Substitutions in a nanobody against a DUF3783 domain-containing protein

The target was a DUF3783 domain-containing protein from Lachnospiraceae.

Target sequence: MKETVLVFNLTDKAMKLKLEQTLFPYHVRLKKVLLSDYNKTLGTILGLSEEEDSKPEPYAGGELDSPMLIFAGIADNKLNLMLQGLRNAKVTIAHKAILTPTNIGWTPLACFEELNREHEALHQNK

Starting nanobody, numbered sequentially along its chain: QVQLQESGGGLVQAGGSLRLSCAVSGSDVSRMALGWYRQAPGKQREFVASILSSGSASYRDSVKGRFTISRDNAKNTVYLQMNSLKPEDTAVYYCNAERLLIPDGLKLLNYWGQGTQVTVSS

The predicted pose of the binder on its target:
Amino acid sequence: MKETVLVFNLTDKAMKLKLEQTLFPYHVRLKKVLLSDYNKTLGTILGLSEEEDSKPEPYAGGELDSPMLIFAGIADNKLNLMLQGLRNAKVTIAHKAILTPTNIGWTPLACFEELNREHEALHQNK
Amino acid sequence: QVQLQESGGGLVQAGGSLRLSCAVSGSDVSRMALGWYRQAPGKQREFVASILSSGSASYRDSVKGRFTISRDNAKNTVYLQMNSLKPEDTAVYYCNAERLLIPDGLKLLNYWGQGTQVTVSS
Repeated sequence: MKETVLVFNLTDKAMKLKLEQTLFPYHVRLKKVLLSDYNKTLGTILGLSEEEDSKPEPYAGGELDSPMLIFAGIADNKLNLMLQGLRNAKVTIAHKAILTPTNIGWTPLACFEELNREHEALHQNK
Repeated sequence: QVQLQESGGGLVQAGGSLRLSCAVSGSDVSRMALGWYRQAPGKQREFVASILSSGSASYRDSVKGRFTISRDNAKNTVYLQMNSLKPEDTAVYYCNAERLLIPDGLKLLNYWGQGTQVTVSS
């Protein structure tokens, strides 16, 4: 599959520039996901599965509470270098995940909610 | 030093049942997604089931209604109850533990067991 980073709800222009500049040397596709596509699964957004014959209802929900990044098709060692680069550039996006069989069938909102649940658990110091 | 140890595999007649267990040591699984994958000879590893830290479970379509994933966080263990087994379920079954969220300073986000053989005879 084509190495891709899905970018959700990143409207801060300075942070967007830092993200793009940091990831440029790694030659990955940065795909900005439109709110109108939040009715699709992550796999469908990535073009990995066929859309159903009947399309889902248009997305009527709100935006995520903060930015999210989904890393797809990127080998672990390359991903580690990319993530270190983002840390060094002070790209402070708390909700990052790898595309996995677990989350490929989730919508962006469902994915964000599960990431946020895990984020909150880490803040309970346990 | 996270280690995953599967058990409960074996040879079973079609229509029979097996229960796989996977004990995790070296990390607390309560914040992790736990899962089962399988690989038959000459095929790619494929997803079977996962269970989130919340308890929400997902299944490959071909096993829905026959397999049940569960977790016991106090024992650091995930289970796969496999009922109505078919010859096409024959594979090495692998346990997986993963964090959904990438923390600061990524090292490893997921861990794999060595696998346990399940053979279903007709």

All structures and binding outcomes here were computed predictions, not measurements.

1. With threonine in place of Ala33 and phenylalanine in place of Leu100, the binder's predicted affinity was compromised. Ala33, in CDR1, had made no lasting contact, whereas Leu100, in CDR3, had rested against target Trp106 and Glu118 and hydrogen-bonded to Glu118 through its backbone. The variant could not be placed reliably, leaving the cause uncertain, and the starting design remained the baseline.

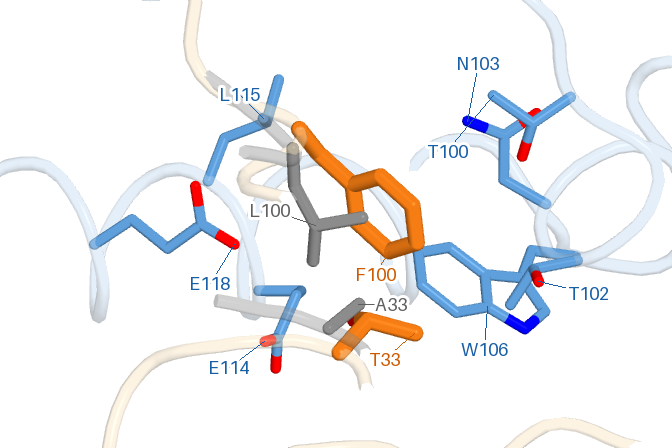
Phenylalanine in place of Leu100 and threonine in place of Ala33 near target Trp106 and Glu118, with old side chains gray, new ones orange and target residues blue. Throughout, dashed lines are the polar contacts of just the one model drawn; the description keeps to bonds found in a majority of the models.

2. The likely effect of asparagine in place of Met32 and glutamine in place of Ile102 was much weaker predicted binding. Met32 had no steady contact, but Ile102 had nestled among target Phe71, Leu83, Lys96, Ala97 and Ile98. No dependable pose emerged; a polar amide probably suited that largely hydrophobic patch poorly.

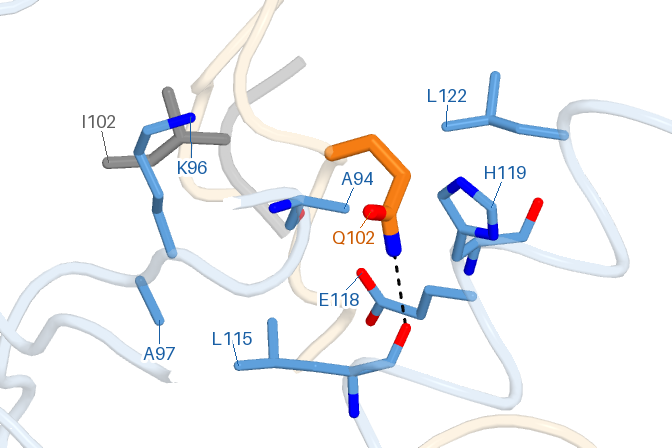
Glutamine in place of Ile102, near target Lys96 and Ala97.

3. Threonine in place of both Ala33 and Ser53 made a better binder in the prediction. Thr33 grazed target Thr102 and Glu118, while CDR2 position 53 still lacked a steady partner. The benefit may have been indirect: binder Ser50 gained a hydrogen bond to target Thr102, Pro103 met target Leu122, and Asp104 formed a salt bridge with target Lys96. Both substitutions entered the baseline.

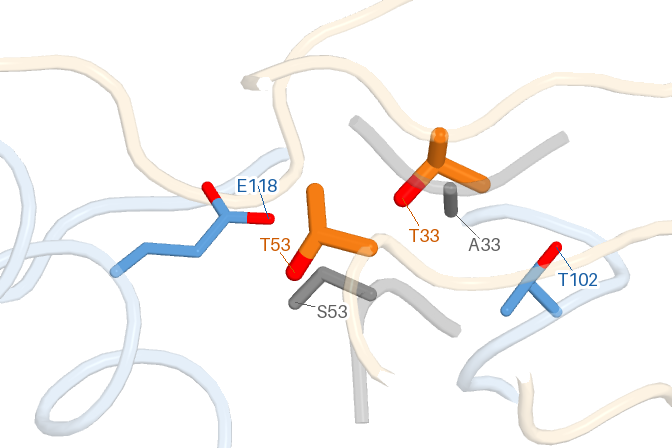
Threonine in place of Ala33 and Ser53, with target Thr102 and Glu118.

4. Binding after placing tyrosine in place of Leu100 and serine in place of Gly105 was predicted to be greatly reduced. Leu100 had lain against target Trp106 and Glu118, and the Gly105 backbone had hydrogen-bonded to target Arg87. Added bulk or lost flexibility might have disturbed CDR3 in this arrangement, but no reliable complex was available to tell.

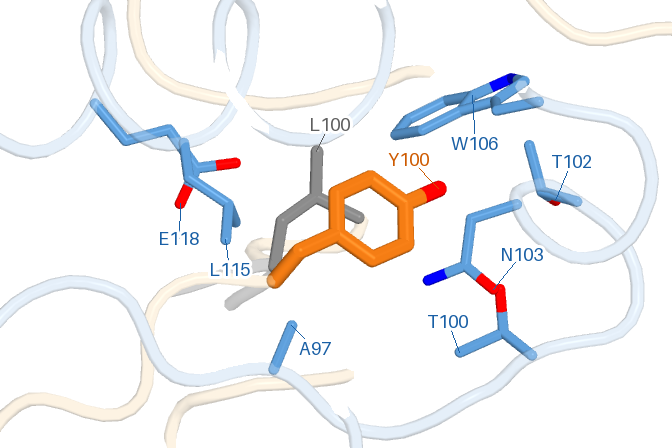
Tyrosine in place of Leu100, near target Trp106 and Glu118.

5. Glutamate in place of Arg31 and leucine in place of Ile102 were expected to lower affinity sharply. Leu102 kept the backbone hydrogen bond with target Lys96 but traded target Leu83 for Phe71 and Ile98. Position 31 merely brushed target Lys126 instead of Ala121. Either the altered branching or the charge reversal could have been responsible, and binder Leu101 and Pro103 also lost packing.

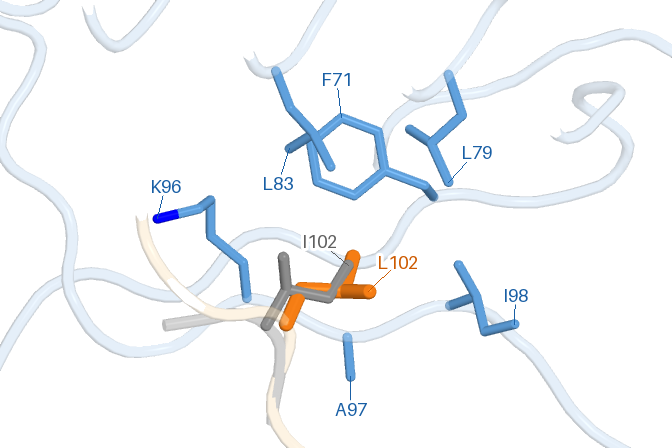
Leucine in place of Ile102, among target Phe71, Leu83 and Ile98.

6. Compared with the baseline, glycine in place of Arg31 and isoleucine in place of Ser50 produced looser modeled binding. Gly31 touched the target only lightly. Ile50 leaned on target Thr102 but lacked the hydroxyl that had hydrogen-bonded to it, and framework Phe47 lost target Pro101. New hydrogen bonds elsewhere apparently did not compensate.

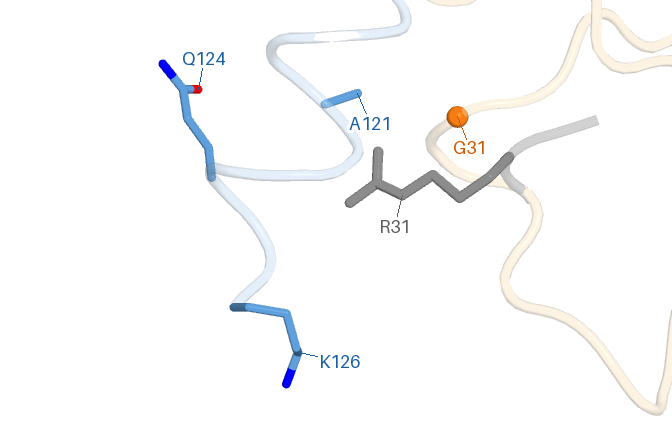
Glycine in place of Arg31, near target Ala121.

7. With histidine in place of Ser50 and tyrosine in place of Leu101, predicted affinity was severely compromised. Leu101 had fitted among target His95, Leu115, Glu118 and His119, and Ser50 had bonded to target Thr102. The larger rings may have crowded these sites, although the variant yielded no trustworthy pose.

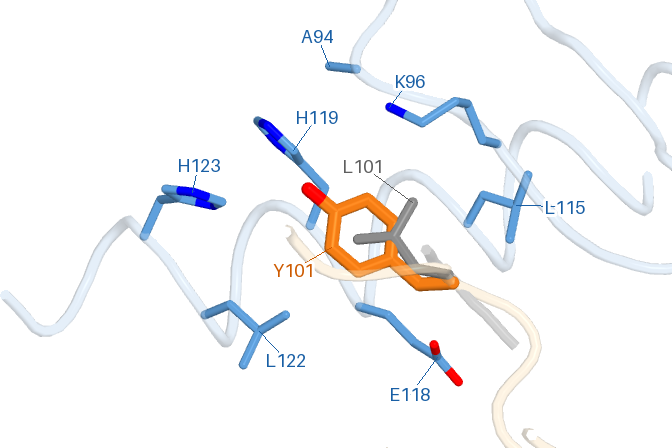
Tyrosine in place of Leu101, near target Leu115, Glu118 and His119.

8. The likely effect of arginine in place of Thr53 and tyrosine in place of Asp104 was little change in predicted binding. Arg53 reached target Glu118, while Tyr104 gave up the salt bridge with target Lys96 to lie against target Thr92. Gains and losses may have canceled, and neither substitution was kept.

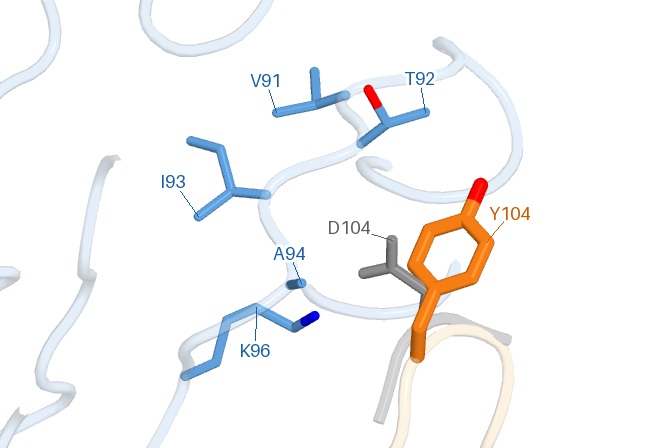
Tyrosine in place of Asp104, near target Thr92 and Lys96.

9. Arginine in place of Leu100 and isoleucine in place of Leu101 made a far worse binder in the prediction. Both leucines had supplied nonpolar packing and backbone hydrogen bonds to target Glu118. The variant found no convincing placement; burying a charge or branching next to the backbone could have upset this segment.

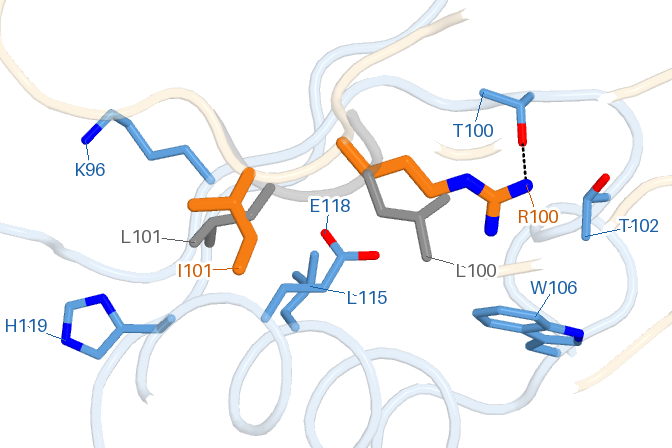
Arginine in place of Leu100 and isoleucine in place of Leu101, near target Trp106 and Glu118.

10. Binding with alanine in place of both Leu52 and Leu101 was predicted to be reduced. Ala52, in CDR2, still touched target Trp106. Ala101 retained its backbone bond to target Glu118 but lost the packing against target His95, Leu115, Glu118 and His119, suggesting that a methyl group was too small for that site.

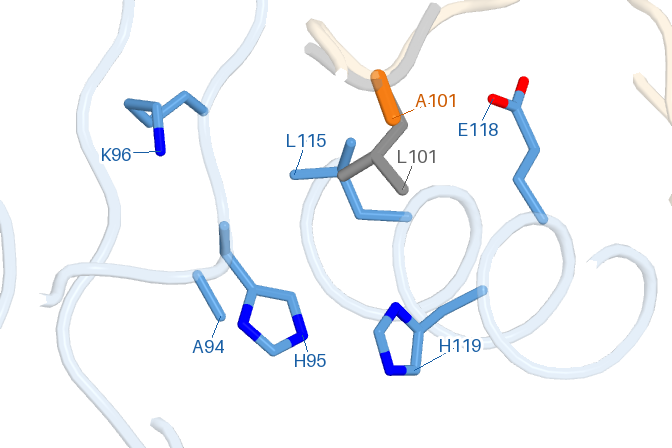
Alanine in place of Leu101, near target His95, Leu115 and His119.

11. Alanine in place of Pro103 was expected to lower affinity. The proline ring had rested on target Leu122, which alanine scarcely reached, and binder Leu101 lost target His95. This lone substitution suggested that proline's packing or rigidity helped the loop in this pose.

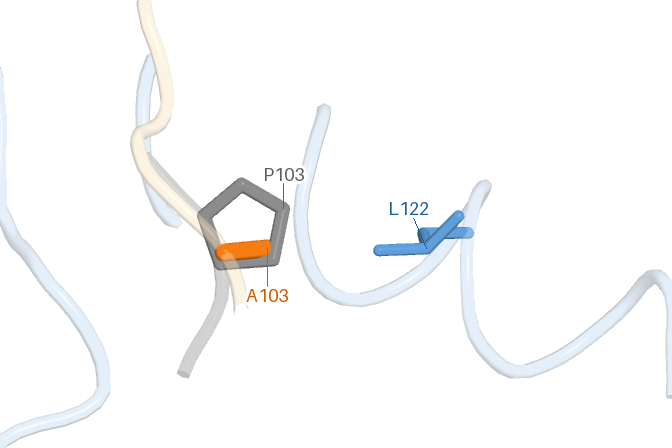
Alanine in place of Pro103, beside target Leu122.

12. Compared with the baseline, phenylalanine in place of Leu100 produced much looser modeled binding. Leucine had sat against target Trp106 and Glu118, and replacing it alone left no reliable pose. This baseline's arrangement seemed unable to accommodate a rigid aromatic ring there.

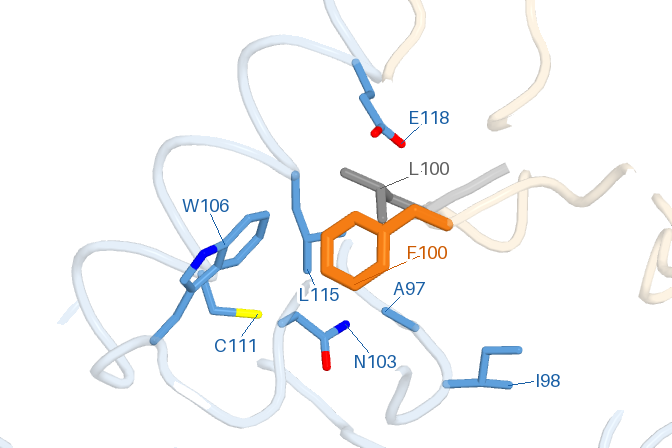
Phenylalanine in place of Leu100, near target Trp106, Leu115 and Glu118.

13. With aspartate in place of Glu98 and glycine in place of Leu101, predicted affinity was badly compromised. Glu98 had only skimmed target Ile98, Thr100 and Thr102, whereas Leu101 had filled the site beside target Leu115 and His119. The complex was too uncertain to interpret, though every trial replacing Leu101 had fared poorly.

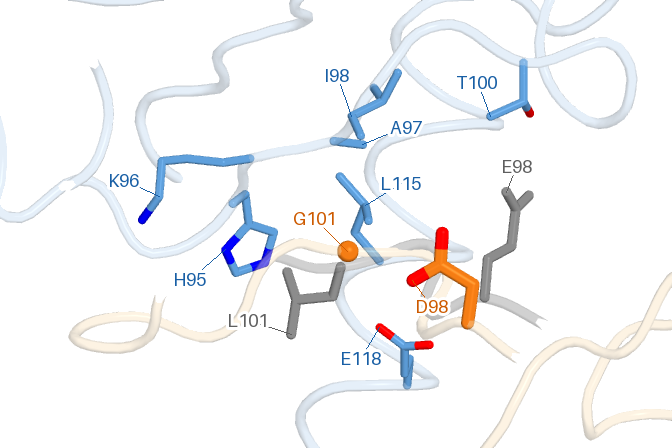
Glycine in place of Leu101 and aspartate in place of Glu98, with target Thr100, Leu115 and Glu118.

14. The likely effect of methionine in place of Arg31 and histidine in place of Ser50 was weaker predicted binding. Met31 gained nonpolar contact with target Ala121 and Leu122, but His50 touched target Thr102 without serine's hydrogen bond. As in trial 6, the cost of losing that bond could not be separated from that of losing the arginine.

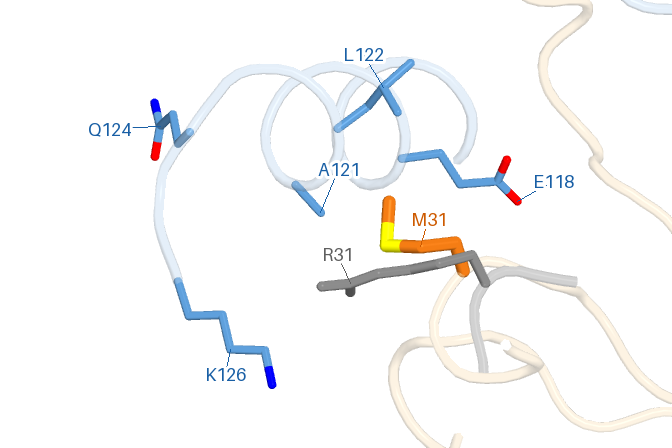
Methionine in place of Arg31, near target Ala121 and Leu122.

15. Tyrosine in place of Ser58 and serine in place of Gly105 made a better binder in the prediction. Tyr58, in CDR2, laid its ring against target Trp106, where serine had made no steady contact, while position 105 lost its backbone bond to target Arg87. The pose shifted, and binder Tyr37 took over from Ser50 in hydrogen-bonding to target Thr102. Aromatic packing, the rearrangement or both may have helped, and the pair joined the baseline.

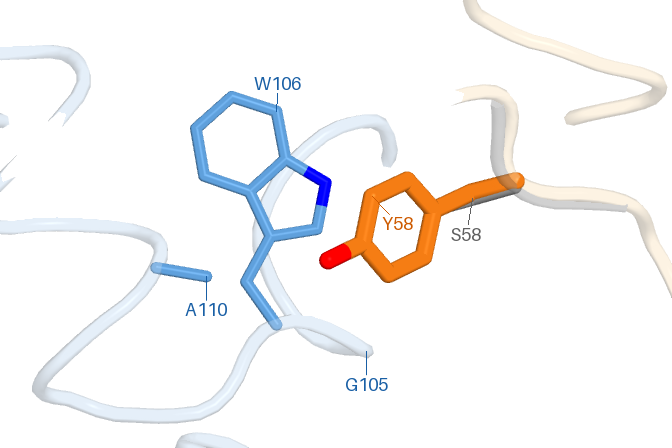
Tyrosine in place of Ser58 near target Gly105 and Trp106, with the old binder laid onto the new pose.

16. Binding with phenylalanine in place of Leu100 was predicted to improve. In the shifted pose, leucine had contacted target Ala97, Asn103, Trp106, Cys111, Glu114 and Leu115. Phe100 settled against target Thr102, Asn103 and Trp106 and kept the backbone bond to target Glu118, which binder Arg99 now touched. The substitution rejected in trial 12 was thus carried forward, probably because the new pose gave its ring room.

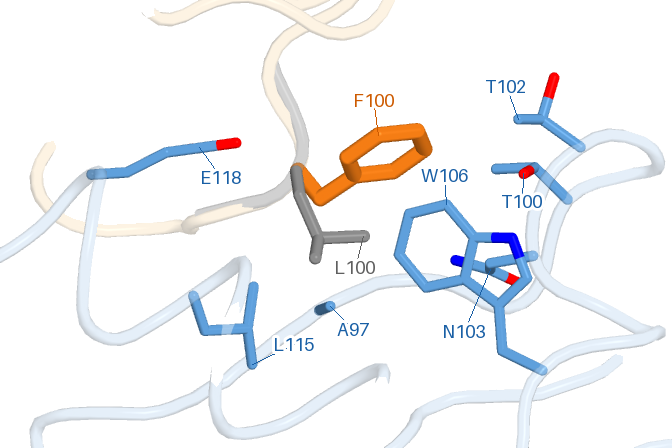
Phenylalanine in place of Leu100, near target Thr102, Asn103 and Trp106.

17. Aspartate in place of Pro103 and tyrosine in place of Leu108 were expected to raise affinity greatly. Neither old residue held a steady contact in this baseline, so there was little packing to sacrifice. Asp103 formed a salt bridge with target Lys96, and Tyr108 covered target Ile98 and Thr100, although binder Leu106 lost some packing. Charge pairing and the broad ring plausibly both contributed, and both were kept.

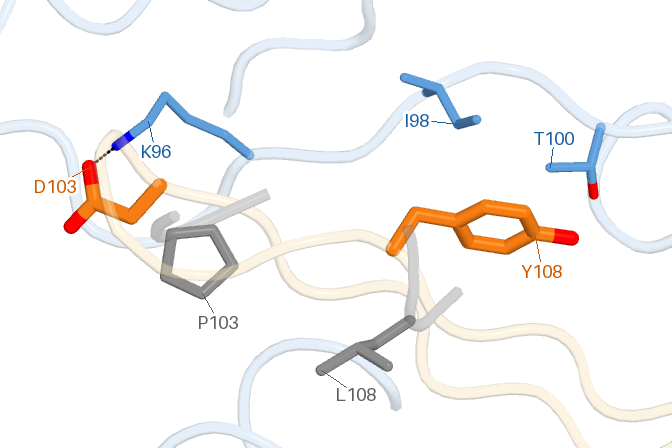
Tyrosine in place of Leu108 and aspartate in place of Pro103 near target Lys96, Ile98 and Thr100, with the old binder laid onto the new pose.

18. Compared with the baseline, methionine in place of Tyr58 and glycine in place of Asp103 produced far looser modeled binding. Met58 kept contact with target Trp106 but lost target Gly105, and Gly103 had no charge to pair with target Lys96. Binder Phe47 and Ile102 also lost packing. Removing the ring, the salt bridge or both probably caused the decline, and the baseline stood.

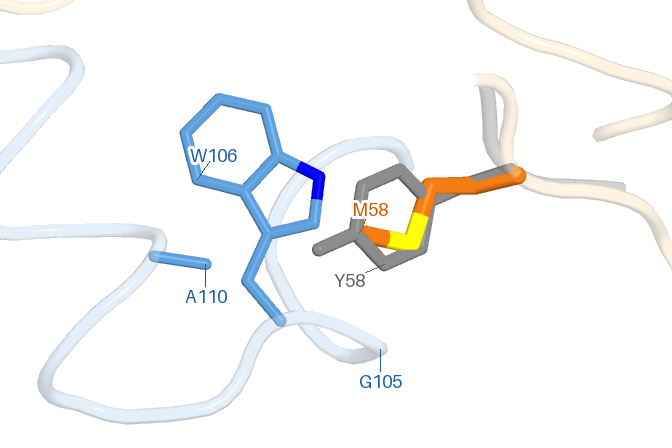
Methionine in place of Tyr58, near target Gly105 and Trp106.

The best design came from trial 17 and was predicted to bind far better than the start. It carried Thr33, Thr53, Tyr58, Phe100, Asp103, Ser105 and Tyr108.

Final sequence: QVQLQESGGGLVQAGGSLRLSCAVSGSDVSRMTLGWYRQAPGKQREFVASILTSGSAYYRDSVKGRFTISRDNAKNTVYLQMNSLKPEDTAVYYCNAERFLIDDSLKYLNYWGQGTQVTVSS

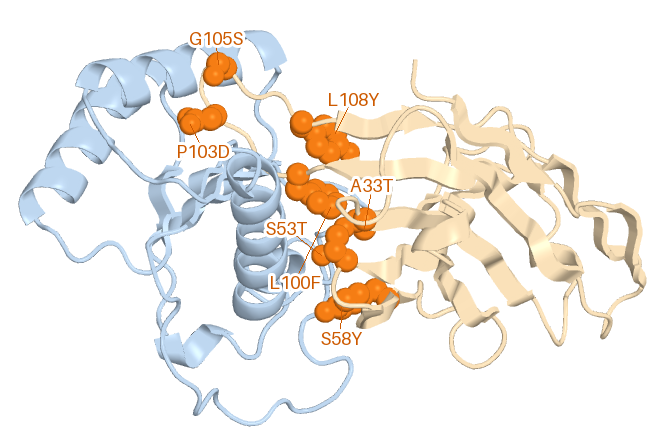
The final complex, with the target pale blue, the binder pale orange and side chains that differ from the start as orange spheres.

The predictions favored a hydrophobic CDR3 core secured by backbone hydrogen bonds to target Glu118 and Lys96. Binder Leu101 belonged beside target Leu115 and His119, and Ile102 among target Phe71, Leu79 and Leu83. Position 100 preferred leucine in the earlier pose and phenylalanine only after Tyr58 and Ser105 arrived.

Around that core, the favored binder presented aromatic rings at position 58, against target Trp106, and at 108, against target Ile98 and Thr100. Its acidic Asp103 and Asp104 paired with target Lys96 and Arg87, respectively. Framework Tyr37 and Phe47 held target Pro101 and Thr102, while Thr53 hydrogen-bonded to target Glu114.

The predictions disfavored designs that resized or reshaped Leu101, replaced Ile102 even with leucine, put a charge at position 100, or removed Tyr58 and Asp103 together. Those warnings came from paired substitutions, so they did not establish the cost of each one alone.